Q: What chemical problem does this site on the terminase small subunit from Bacilli pose?

A: It is a long, mostly helical surface rich in hydrophobic side chains, with polar groups scattered among them. A binder has to cover the greasy parts without burying an unpaired charge. All structures and binding effects discussed here are computed, not measured.

Q: Here is the target: MDMIVGTQQLADVIGKTPKWVNTLTRDGVLEQISRGKYDLANNVQRYIKYAQHLSDNTDIDYNEEKALHERAKRKIAELDLAEKELSLIQIDEVVKIIERMVGLFKARCLTIPSKVSPLLQFETEMPVIVGILQKEIKEALQELADHYTNFAEKGTVEPTGEEHEPETS

The starting design, a 69-residue minibinder with two helices joined by a loop, is: SDFSEEMREEVEEAIEDAVETIRKLIKKLKKNKYGSPEAVKALLGEINKIMTSFLRAFFKVLAKAVRER

A model of the two together, with the target as the first chain:
Amino acid sequence: MDMIVGTQQLADVIGKTPKWVNTLTRDGVLEQISRGKYDLANNVQRYIKYAQHLSDNTDIDYNEEKALHERAKRKIAELDLAEKELSLIQIDEVVKIIERMVGLFKARCLTIPSKVSPLLQFETEMPVIVGILQKEIKEALQELADHYTNFAEKGTVEPTGEEHEPETS
Amino acid sequence: SDFSEEMREEVEEAIEDAVETIRKLIKKLKKNKYGSPEAVKALLGEINKIMTSFLRAFFKVLAKAVRER
Repeated sequence: MDMIVGTQQLADVIGKTPKWVNTLTRDGVLEQISRGKYDLANNVQRYIKYAQHLSDNTDIDYNEEKALHERAKRKIAELDLAEKELSLIQIDEVVKIIERMVGLFKARCLTIPSKVSPLLQFETEMPVIVGILQKEIKEALQELADHYTNFAEKGTVEPTGEEHEPETS
Repeated sequence: SDFSEEMREEVEEAIEDAVETIRKLIKKLKKNKYGSPEAVKALLGEINKIMTSFLRAFFKVLAKAVRER
């Protein structure tokens, strides 16, 4: 979107208030072309980078974290396009989607210790250890990204009725 | 088995922190019956940040468990 927008329009795109946009502009996160005018694409990118920097860098695989973030951004953008034909979203439906995503996230992460500990128990070679952990995280990221895809394509939660419950120990 | 169970307990604790943070966001969202697509998009972005922060903590849990075996 190579568009120049006002403060209100930029706030609407990133889901914030005009006051918040003004605060981020004062703090140097967002860049005005002139008073109250913003390049939309540039400032959305600036906001995304700012939000990423609020997350602490850690010892985890940055590429896997970045992959999840980029997939989520792509699906959010696709949702925005699909939902512009709709006026408003019922919050109860959004809550159902989020609760399902949280359940899948929790269940998937709880399986990782039992899957990897036999593989890691006697492993001393760092590249092998990293590879095993990266593989499991990549698989978890892919499963979350696939869930976002279903949400964006349907505009609402689409597996209907029966939620898949993973085995737990 | 002790190694696996210790990892699972640490993961459960870290997961519950992330889940609690998400539930607080849900509670704020539930104050409205309807929301804009822009608000939903922002919320999904915040949830993504929480999940990626968990992955950082998760790496630390696994690395600690490997070091301490």

How are mutants judged?

A: Each is compared with the template, the best design so far. Residues belong to the binder unless called the target's.

Q: How would you rate serine 4 to glutamate, in the first helix, with lysine 33 to valine, in the loop?

A: Harmful, by prediction. In the template, Ser4 hydrogen-bonds to target Ser117, and the Lys33 backbone pairs with that of target Ile91. The mutant has no reliable pose, so neither change can be singled out.

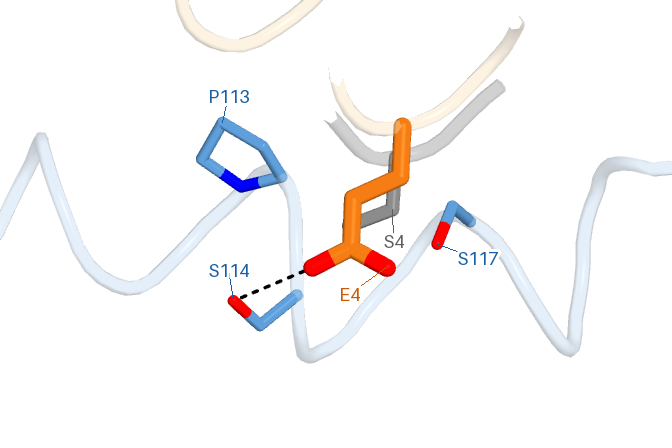
Serine 4 to glutamate near target Pro113, Ser114 and Ser117, with the old side chain gray, the new one orange and target residues blue. Throughout, dashed lines are the polar contacts of just the one model drawn; a bond that most other predictions lack is treated as absent in the text.

Q: Is isoleucine 26 to methionine with lysine 30 to aspartate an upgrade or a downgrade?

A: A predicted downgrade. Late in the first helix, Met26 keeps isoleucine's contacts with target Val95 and Ile98 and adds Glu99. Asp30, however, loses lysine's contact with target Val95, perhaps because it lacks the long hydrocarbon stem.

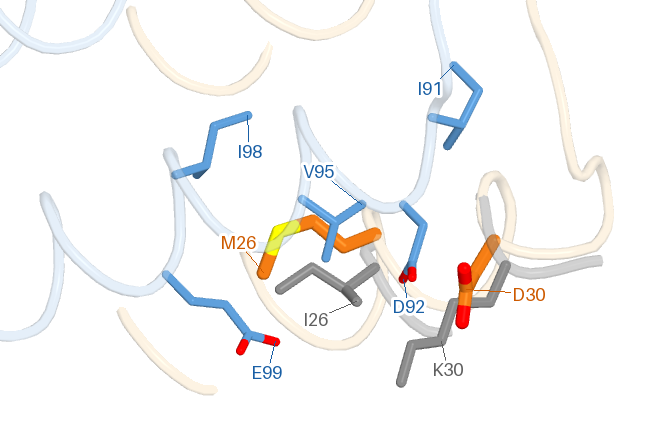
Isoleucine 26 to methionine and lysine 30 to aspartate near target Val95, Ile98 and Glu99.

Q: Is methionine 7 to tyrosine, with phenylalanine 58 to methionine in the second helix, likely to strengthen binding?

A: No, it is predicted to weaken it. Met7 rests on target Pro113, whereas Tyr7 finds no lasting partner. Met58 keeps target Ile112 but trades Ile137 for Cys109. Either change could loosen the hydrophobic fit.

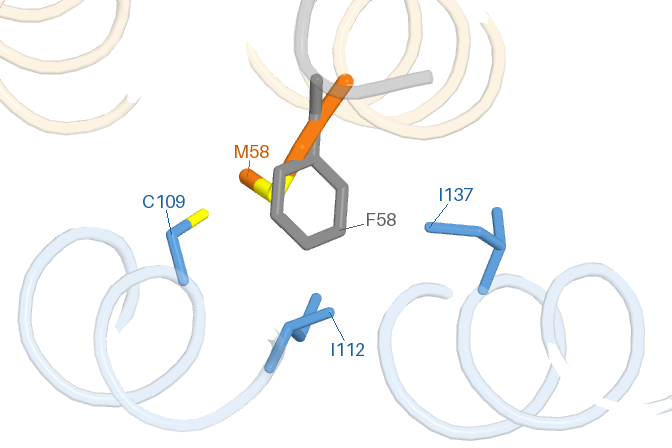
Phenylalanine 58 to methionine near target Cys109, Ile112 and Ile137.

Q: How does lysine 33 to valine rate alongside arginine 56 to glutamate?

A: Probably harmful in the model. Val33 retains the backbone hydrogen bond to target Ile91, and position 56, in the second helix, has no persistent target contact with either charge. The contacts leave this loss unexplained.

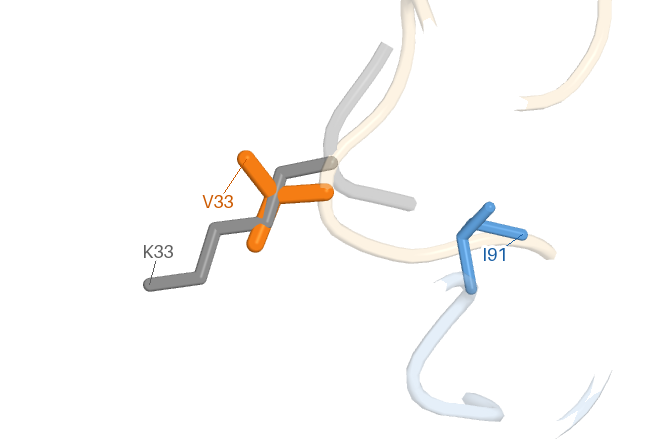
Lysine 33 to valine beside target Ile91.

Q: Upgrade or downgrade: lysine 33 to histidine, lysine 49 to arginine and threonine 52 to serine?

A: A computed downgrade. The backbone bond to target Ile91 again survives. In the second helix, position 49 stays out of contact, while Ser52 only grazes target Leu141 and Leu144. Losing Lys33 is common to this mutant and the previous one, which makes it a suspect.

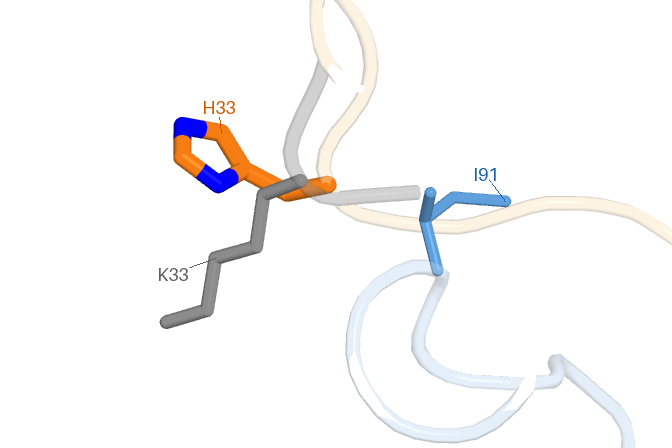
Lysine 33 to histidine beside target Ile91.

Q: Should isoleucine 22 to leucine with lysine 33 to phenylalanine strengthen binding?

A: No, predicted binding is far weaker, and the pose becomes uncertain. In the template, Ile22 meets target Val102 midway along the first helix. Leucine branches differently and might fit less well, but the aromatic ring in the loop could equally be responsible.

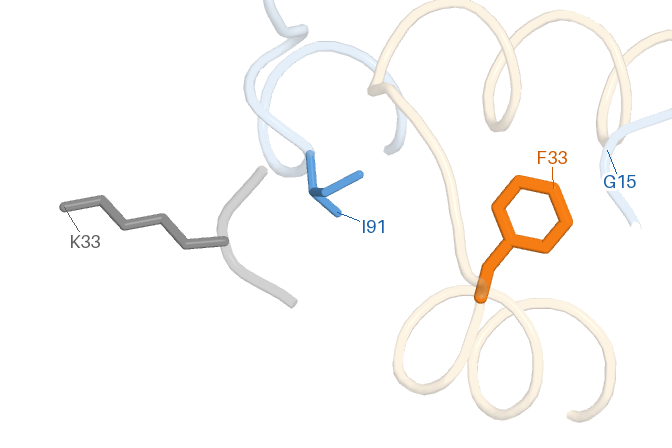
Lysine 33 to phenylalanine, overlaid on the template's pose, near target Gly15 and Ile91.

Q: What is your rating for lysine 33 to asparagine, valine 40 to glutamate and leucine 43 to phenylalanine?

A: Very harmful, by prediction, with no dependable pose. Early in the second helix, Val40 normally covers target Ile89 and Val94, and Leu43 meets target Ile98. Burying a carboxylate there would probably be costly, though the larger ring and altered loop may contribute.

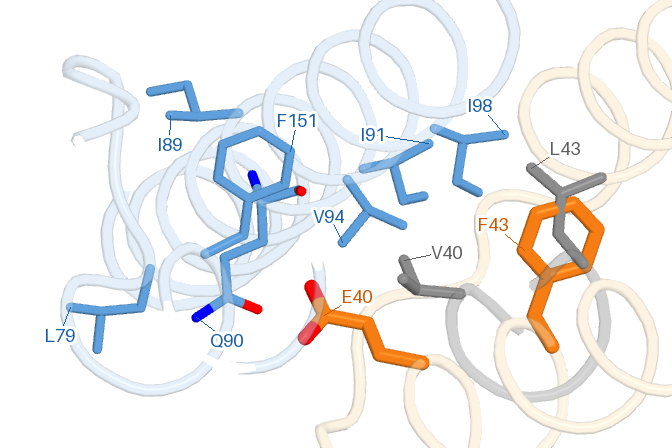
Valine 40 to glutamate and leucine 43 to phenylalanine near target Ile89, Val94 and Ile98.

Q: Is phenylalanine 3 to leucine with arginine 56 to glutamate a step up or down?

A: Neither; the prediction is a sideways move. At the start of the first helix, Leu3 keeps target Ser117 and gives up Gln121, while Glu56 stays uninvolved. Since Glu56 is tolerated here, Val33 looks the likelier culprit in their earlier pairing.

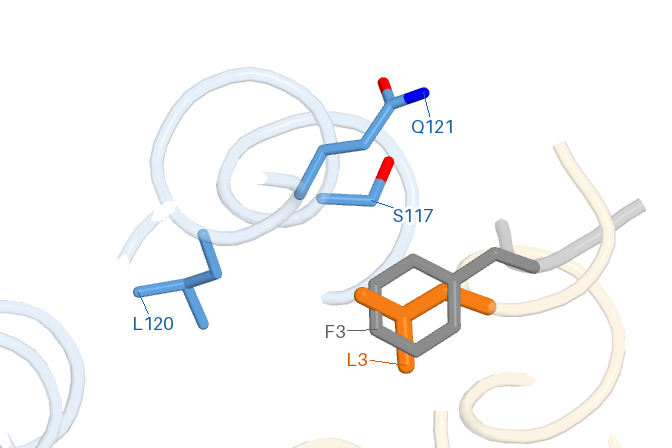
Phenylalanine 3 to leucine near target Ser117, Leu120 and Gln121.

Q: Is leucine 29 to phenylalanine with methionine 51 to leucine likely to strengthen binding?

A: Yes, according to the prediction, and this becomes the template. Near the loop, Phe29 keeps target Ile91 but loses Val94. In the second helix, Leu51 meets target Phe105 and Leu144, just as methionine does. The less flexible leucine may fill that space at lower entropic cost, but the credit cannot be divided.

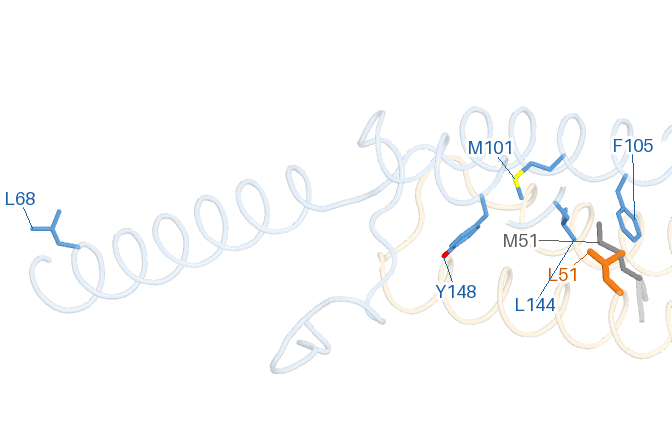
Methionine 51 to leucine near target Met101, Phe105, Leu144 and Tyr148.

Q: How do you rate glutamate 16 to glutamine with leucine 55 to asparagine?

A: Most likely neutral in the model, so the template stays. In the first helix, the salt bridge from position 16 to target Lys106 becomes a hydrogen bond. In the second, Asn55 keeps target Leu141 and exchanges Phe105 for Ile137. New hydrophobic contacts from Met7, Val11 and Phe59 may offset a polar group in greasy surroundings.

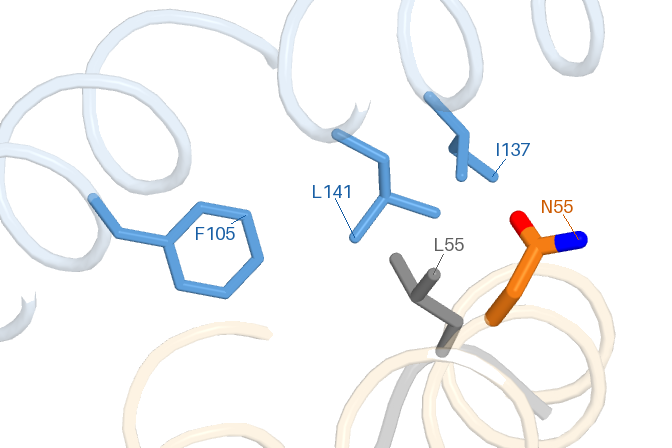
Leucine 55 to asparagine near target Phe105, Ile137 and Leu141.

Q: Are phenylalanine 3 to leucine, valine 19 to glutamate and phenylalanine 59 to tyrosine together an upgrade or a downgrade?

A: Neither, as computed. Leu3 keeps the ring's partners. Glu19 leaves target Val102 and takes over the salt bridge to target Lys106 from Glu16, so the charge pair merely moves along the helix. In the second helix, Tyr59 keeps target Leu133 and swaps Ile137 for Val130.

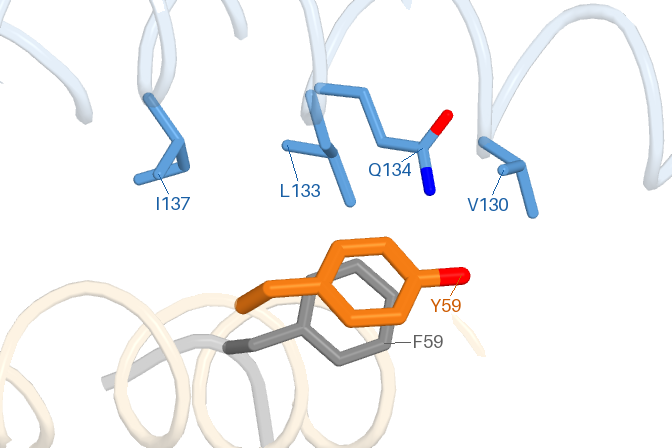
Phenylalanine 59 to tyrosine near target Val130, Leu133, Gln134 and Ile137.

Q: Would lysine 33 to isoleucine, glycine 35 to tryptophan and lysine 41 to tyrosine strengthen binding?

A: No, the model expects much weaker binding and settles on no clear pose. The template's loop pairs backbone to backbone, Lys33 with target Ile91 and Gly35 with target Ile89, while Lys41 has no regular partner. Glycine allows backbone angles that tryptophan resists, so the pairing may be disrupted.

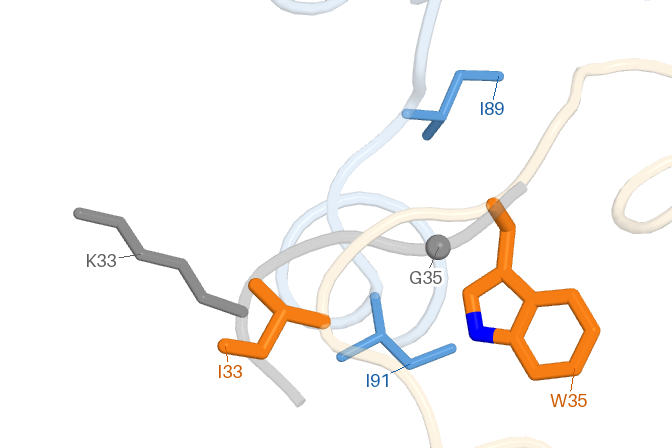
Glycine 35 to tryptophan and lysine 33 to isoleucine near target Ile89 and Ile91.

Q: How would you rate valine 11 to alanine with serine 36 to tyrosine?

A: Strongly harmful, by prediction, and no trustworthy pose emerges. In the template's first helix, Val11 sits against target Pro113, and Ser36 in the loop brushes target Leu88 and Ile89. Alanine could leave a gap, or tyrosine could crowd the loop.

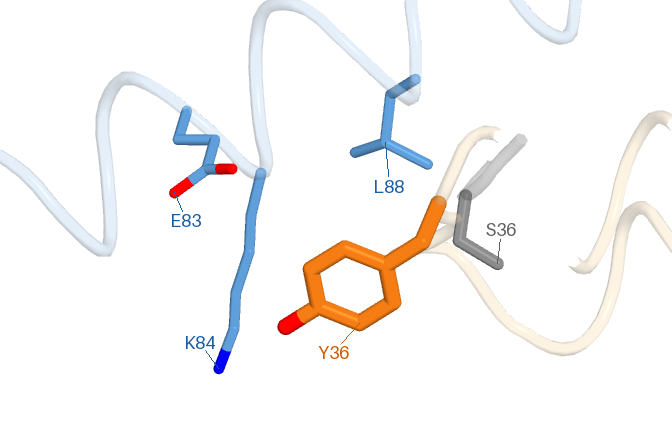
Serine 36 to tyrosine near target Glu83, Lys84 and Leu88.

Q: Is phenylalanine 54 to tyrosine with phenylalanine 59 to leucine an upgrade or a downgrade?

A: A predicted upgrade, and both changes enter the template. In the second helix, Tyr54 loses target Cys109 and only skims Phe105, while Leu59 keeps target Leu133 and trades Ile137 for Gln134. Met7, Val11 and Ile15 gain contacts, so the helices may settle differently, though the contacts give no clear cause. Notably, the gain comes despite losing Glu16's salt bridge.

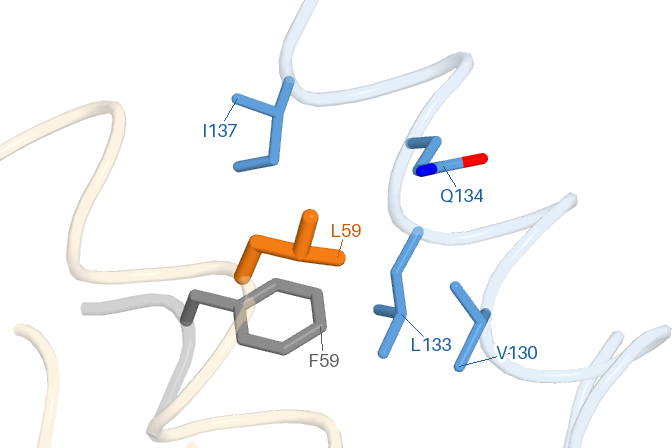
Phenylalanine 59 to leucine near target Val130, Leu133, Gln134 and Ile137.

Q: Is binding likely to strengthen with glutamate 12 to serine, isoleucine 15 to leucine and glycine 35 to asparagine?

A: No, it is predicted to be far weaker, with the pose unresolved. In the template's first helix, Glu12 lies against target Leu110, and Ile15 spans target Lys106, Cys109 and Leu110. Shortening one and reshaping the other could spoil that fit, but the loop also loses its glycine again.

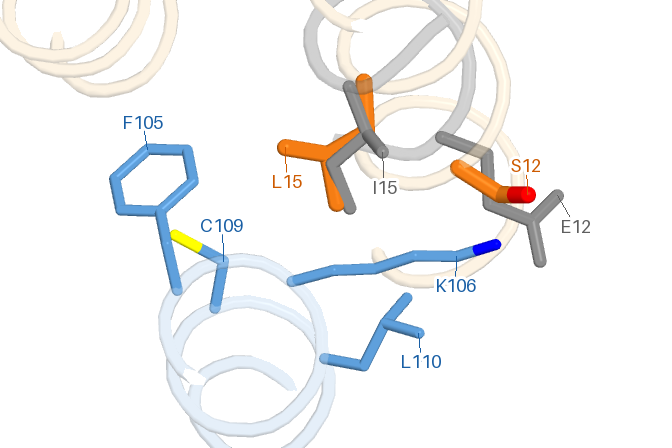
Isoleucine 15 to leucine and glutamate 12 to serine near target Phe105, Lys106, Cys109 and Leu110.

Q: What rating goes to serine 4 to glutamate, alanine 63 to valine and valine 66 to methionine?

A: Beneficial in the model, and all three join the template. Glu4 replaces the hydrogen bond to target Ser117 with packing along target Pro113, Ser114 and Ser117. Late in the second helix, Val63 engages target Val130, where alanine only brushes its surroundings, and Met66 adds target Leu120 to Ile129. Larger side chains plausibly fill spare room. Glu4 is at least tolerated here, casting further suspicion on its earlier companion, Val33.

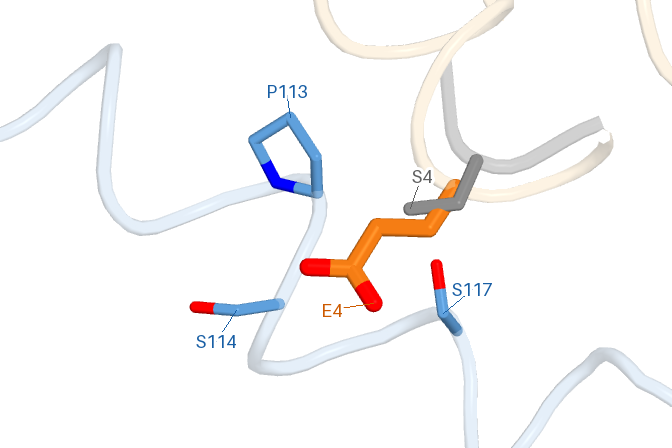
Serine 4 to glutamate near target Pro113, Ser114 and Ser117.

Q: Upgrade or downgrade: methionine 7 to isoleucine with isoleucine 15 to tryptophan?

A: A large predicted downgrade. Ile7 keeps target Pro113 but loses Val116. Trp15 keeps target Lys106 but abandons Cys109 and Leu110 for Val102 and Phe105. Phe3 and Glu4 also lose contacts, as though the bulky ring displaces the first helix.

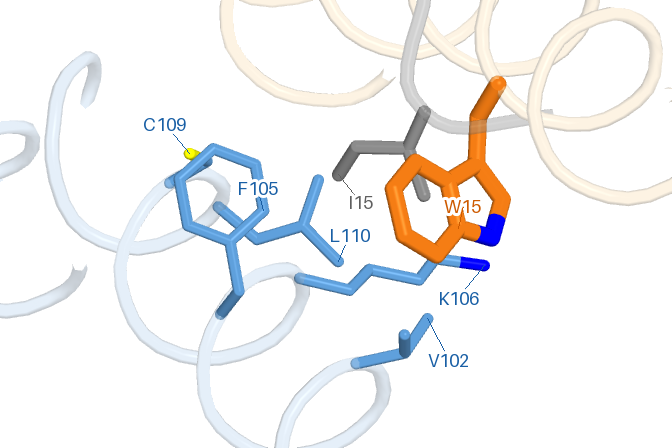
Isoleucine 15 to tryptophan near target Val102, Phe105, Lys106, Cys109 and Leu110.

Q: Is isoleucine 15 to tryptophan with asparagine 32 to aspartate likely to strengthen binding?

A: No, computed binding is again far weaker. Loop position 32 just brushes target Ile91 either way, while Trp15 makes the same shift away from target Cys109 and Leu110. A new salt bridge from Glu12 to target Lys106 does not rescue it. The shared tryptophan is the likely cause.

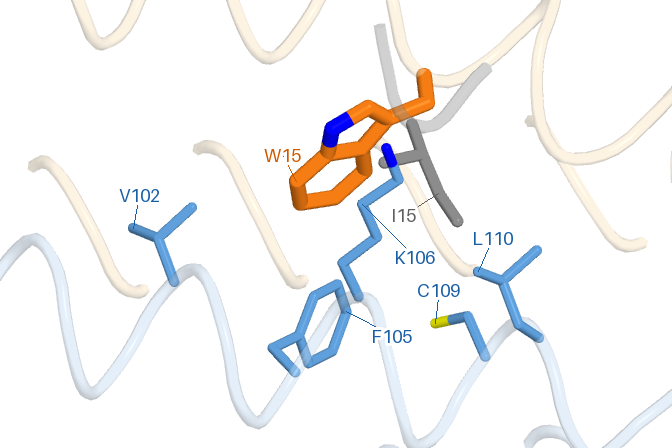
Isoleucine 15 to tryptophan among target Val102, Phe105, Lys106, Cys109 and Leu110.

Q: How do you rate phenylalanine 3 to leucine with methionine 7 to isoleucine?

A: Neutral, by prediction, so the template stands. Leu3 loses target Gln121, Ile7 loses target Val116, and Arg69 at the binder's tail loses its hydrogen bonds to the target backbone, all at little apparent cost. This further implicates Trp15 in the earlier mutant carrying Ile7.

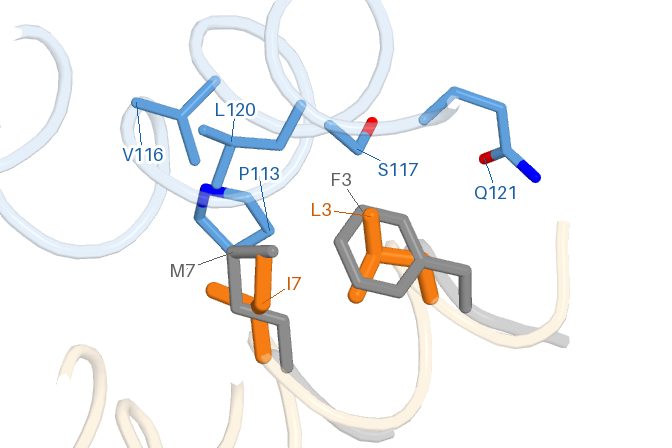
Methionine 7 to isoleucine and phenylalanine 3 to leucine near target Pro113, Val116, Ser117, Leu120 and Gln121.

Q: Which design is best overall?

A: The one carrying Glu4, Phe29, Leu51, Tyr54, Leu59, Val63 and Met66. Its predicted binding is far better than the starting design's, and its interface is modelled confidently.

Its sequence is: SDFEEEMREEVEEAIEDAVETIRKLIKKFKKNKYGSPEAVKALLGEINKILTSYLRAFLKVLVKAMRER

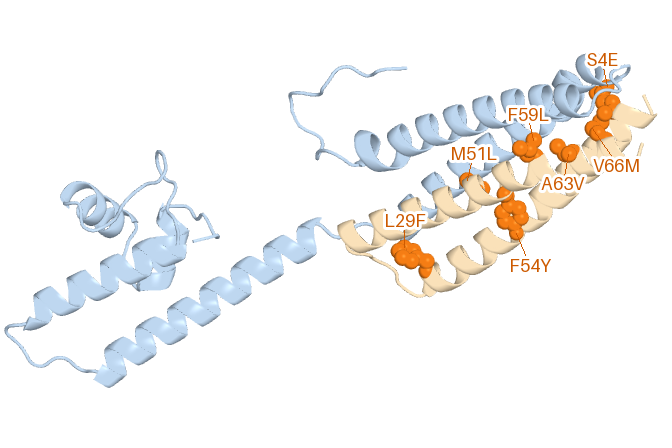
The final complex, with the target pale blue, the binder pale orange and side chains that differ from the start as orange spheres.

Q: What does this target want from a binder?

A: The predictions favor close hydrophobic packing along both helices. In the first, Val11, Ile15, Ile22 and Ile26 supply compact, branched side chains to the target surface from Pro113 back to Val95. In the second, Val40 and Leu43 cover target Ile89, Val94 and Ile98; Leu51 and Phe58 meet target Phe105; and Leu59, Val63 and Met66 extend the nonpolar surface toward target Leu133, Val130 and Leu120.

They also favor keeping Lys33 and Gly35, whose backbones pair with target Ile91 and Ile89. Every mutant replacing either is predicted to bind worse, although each carries other changes too. Position 3 accepts leucine, and a salt bridge to target Lys106 appears optional. The clearest thing to avoid is tryptophan at 15. With less certainty, avoid a charge at 40, a shortened side chain at 11 and added bulk in the loop.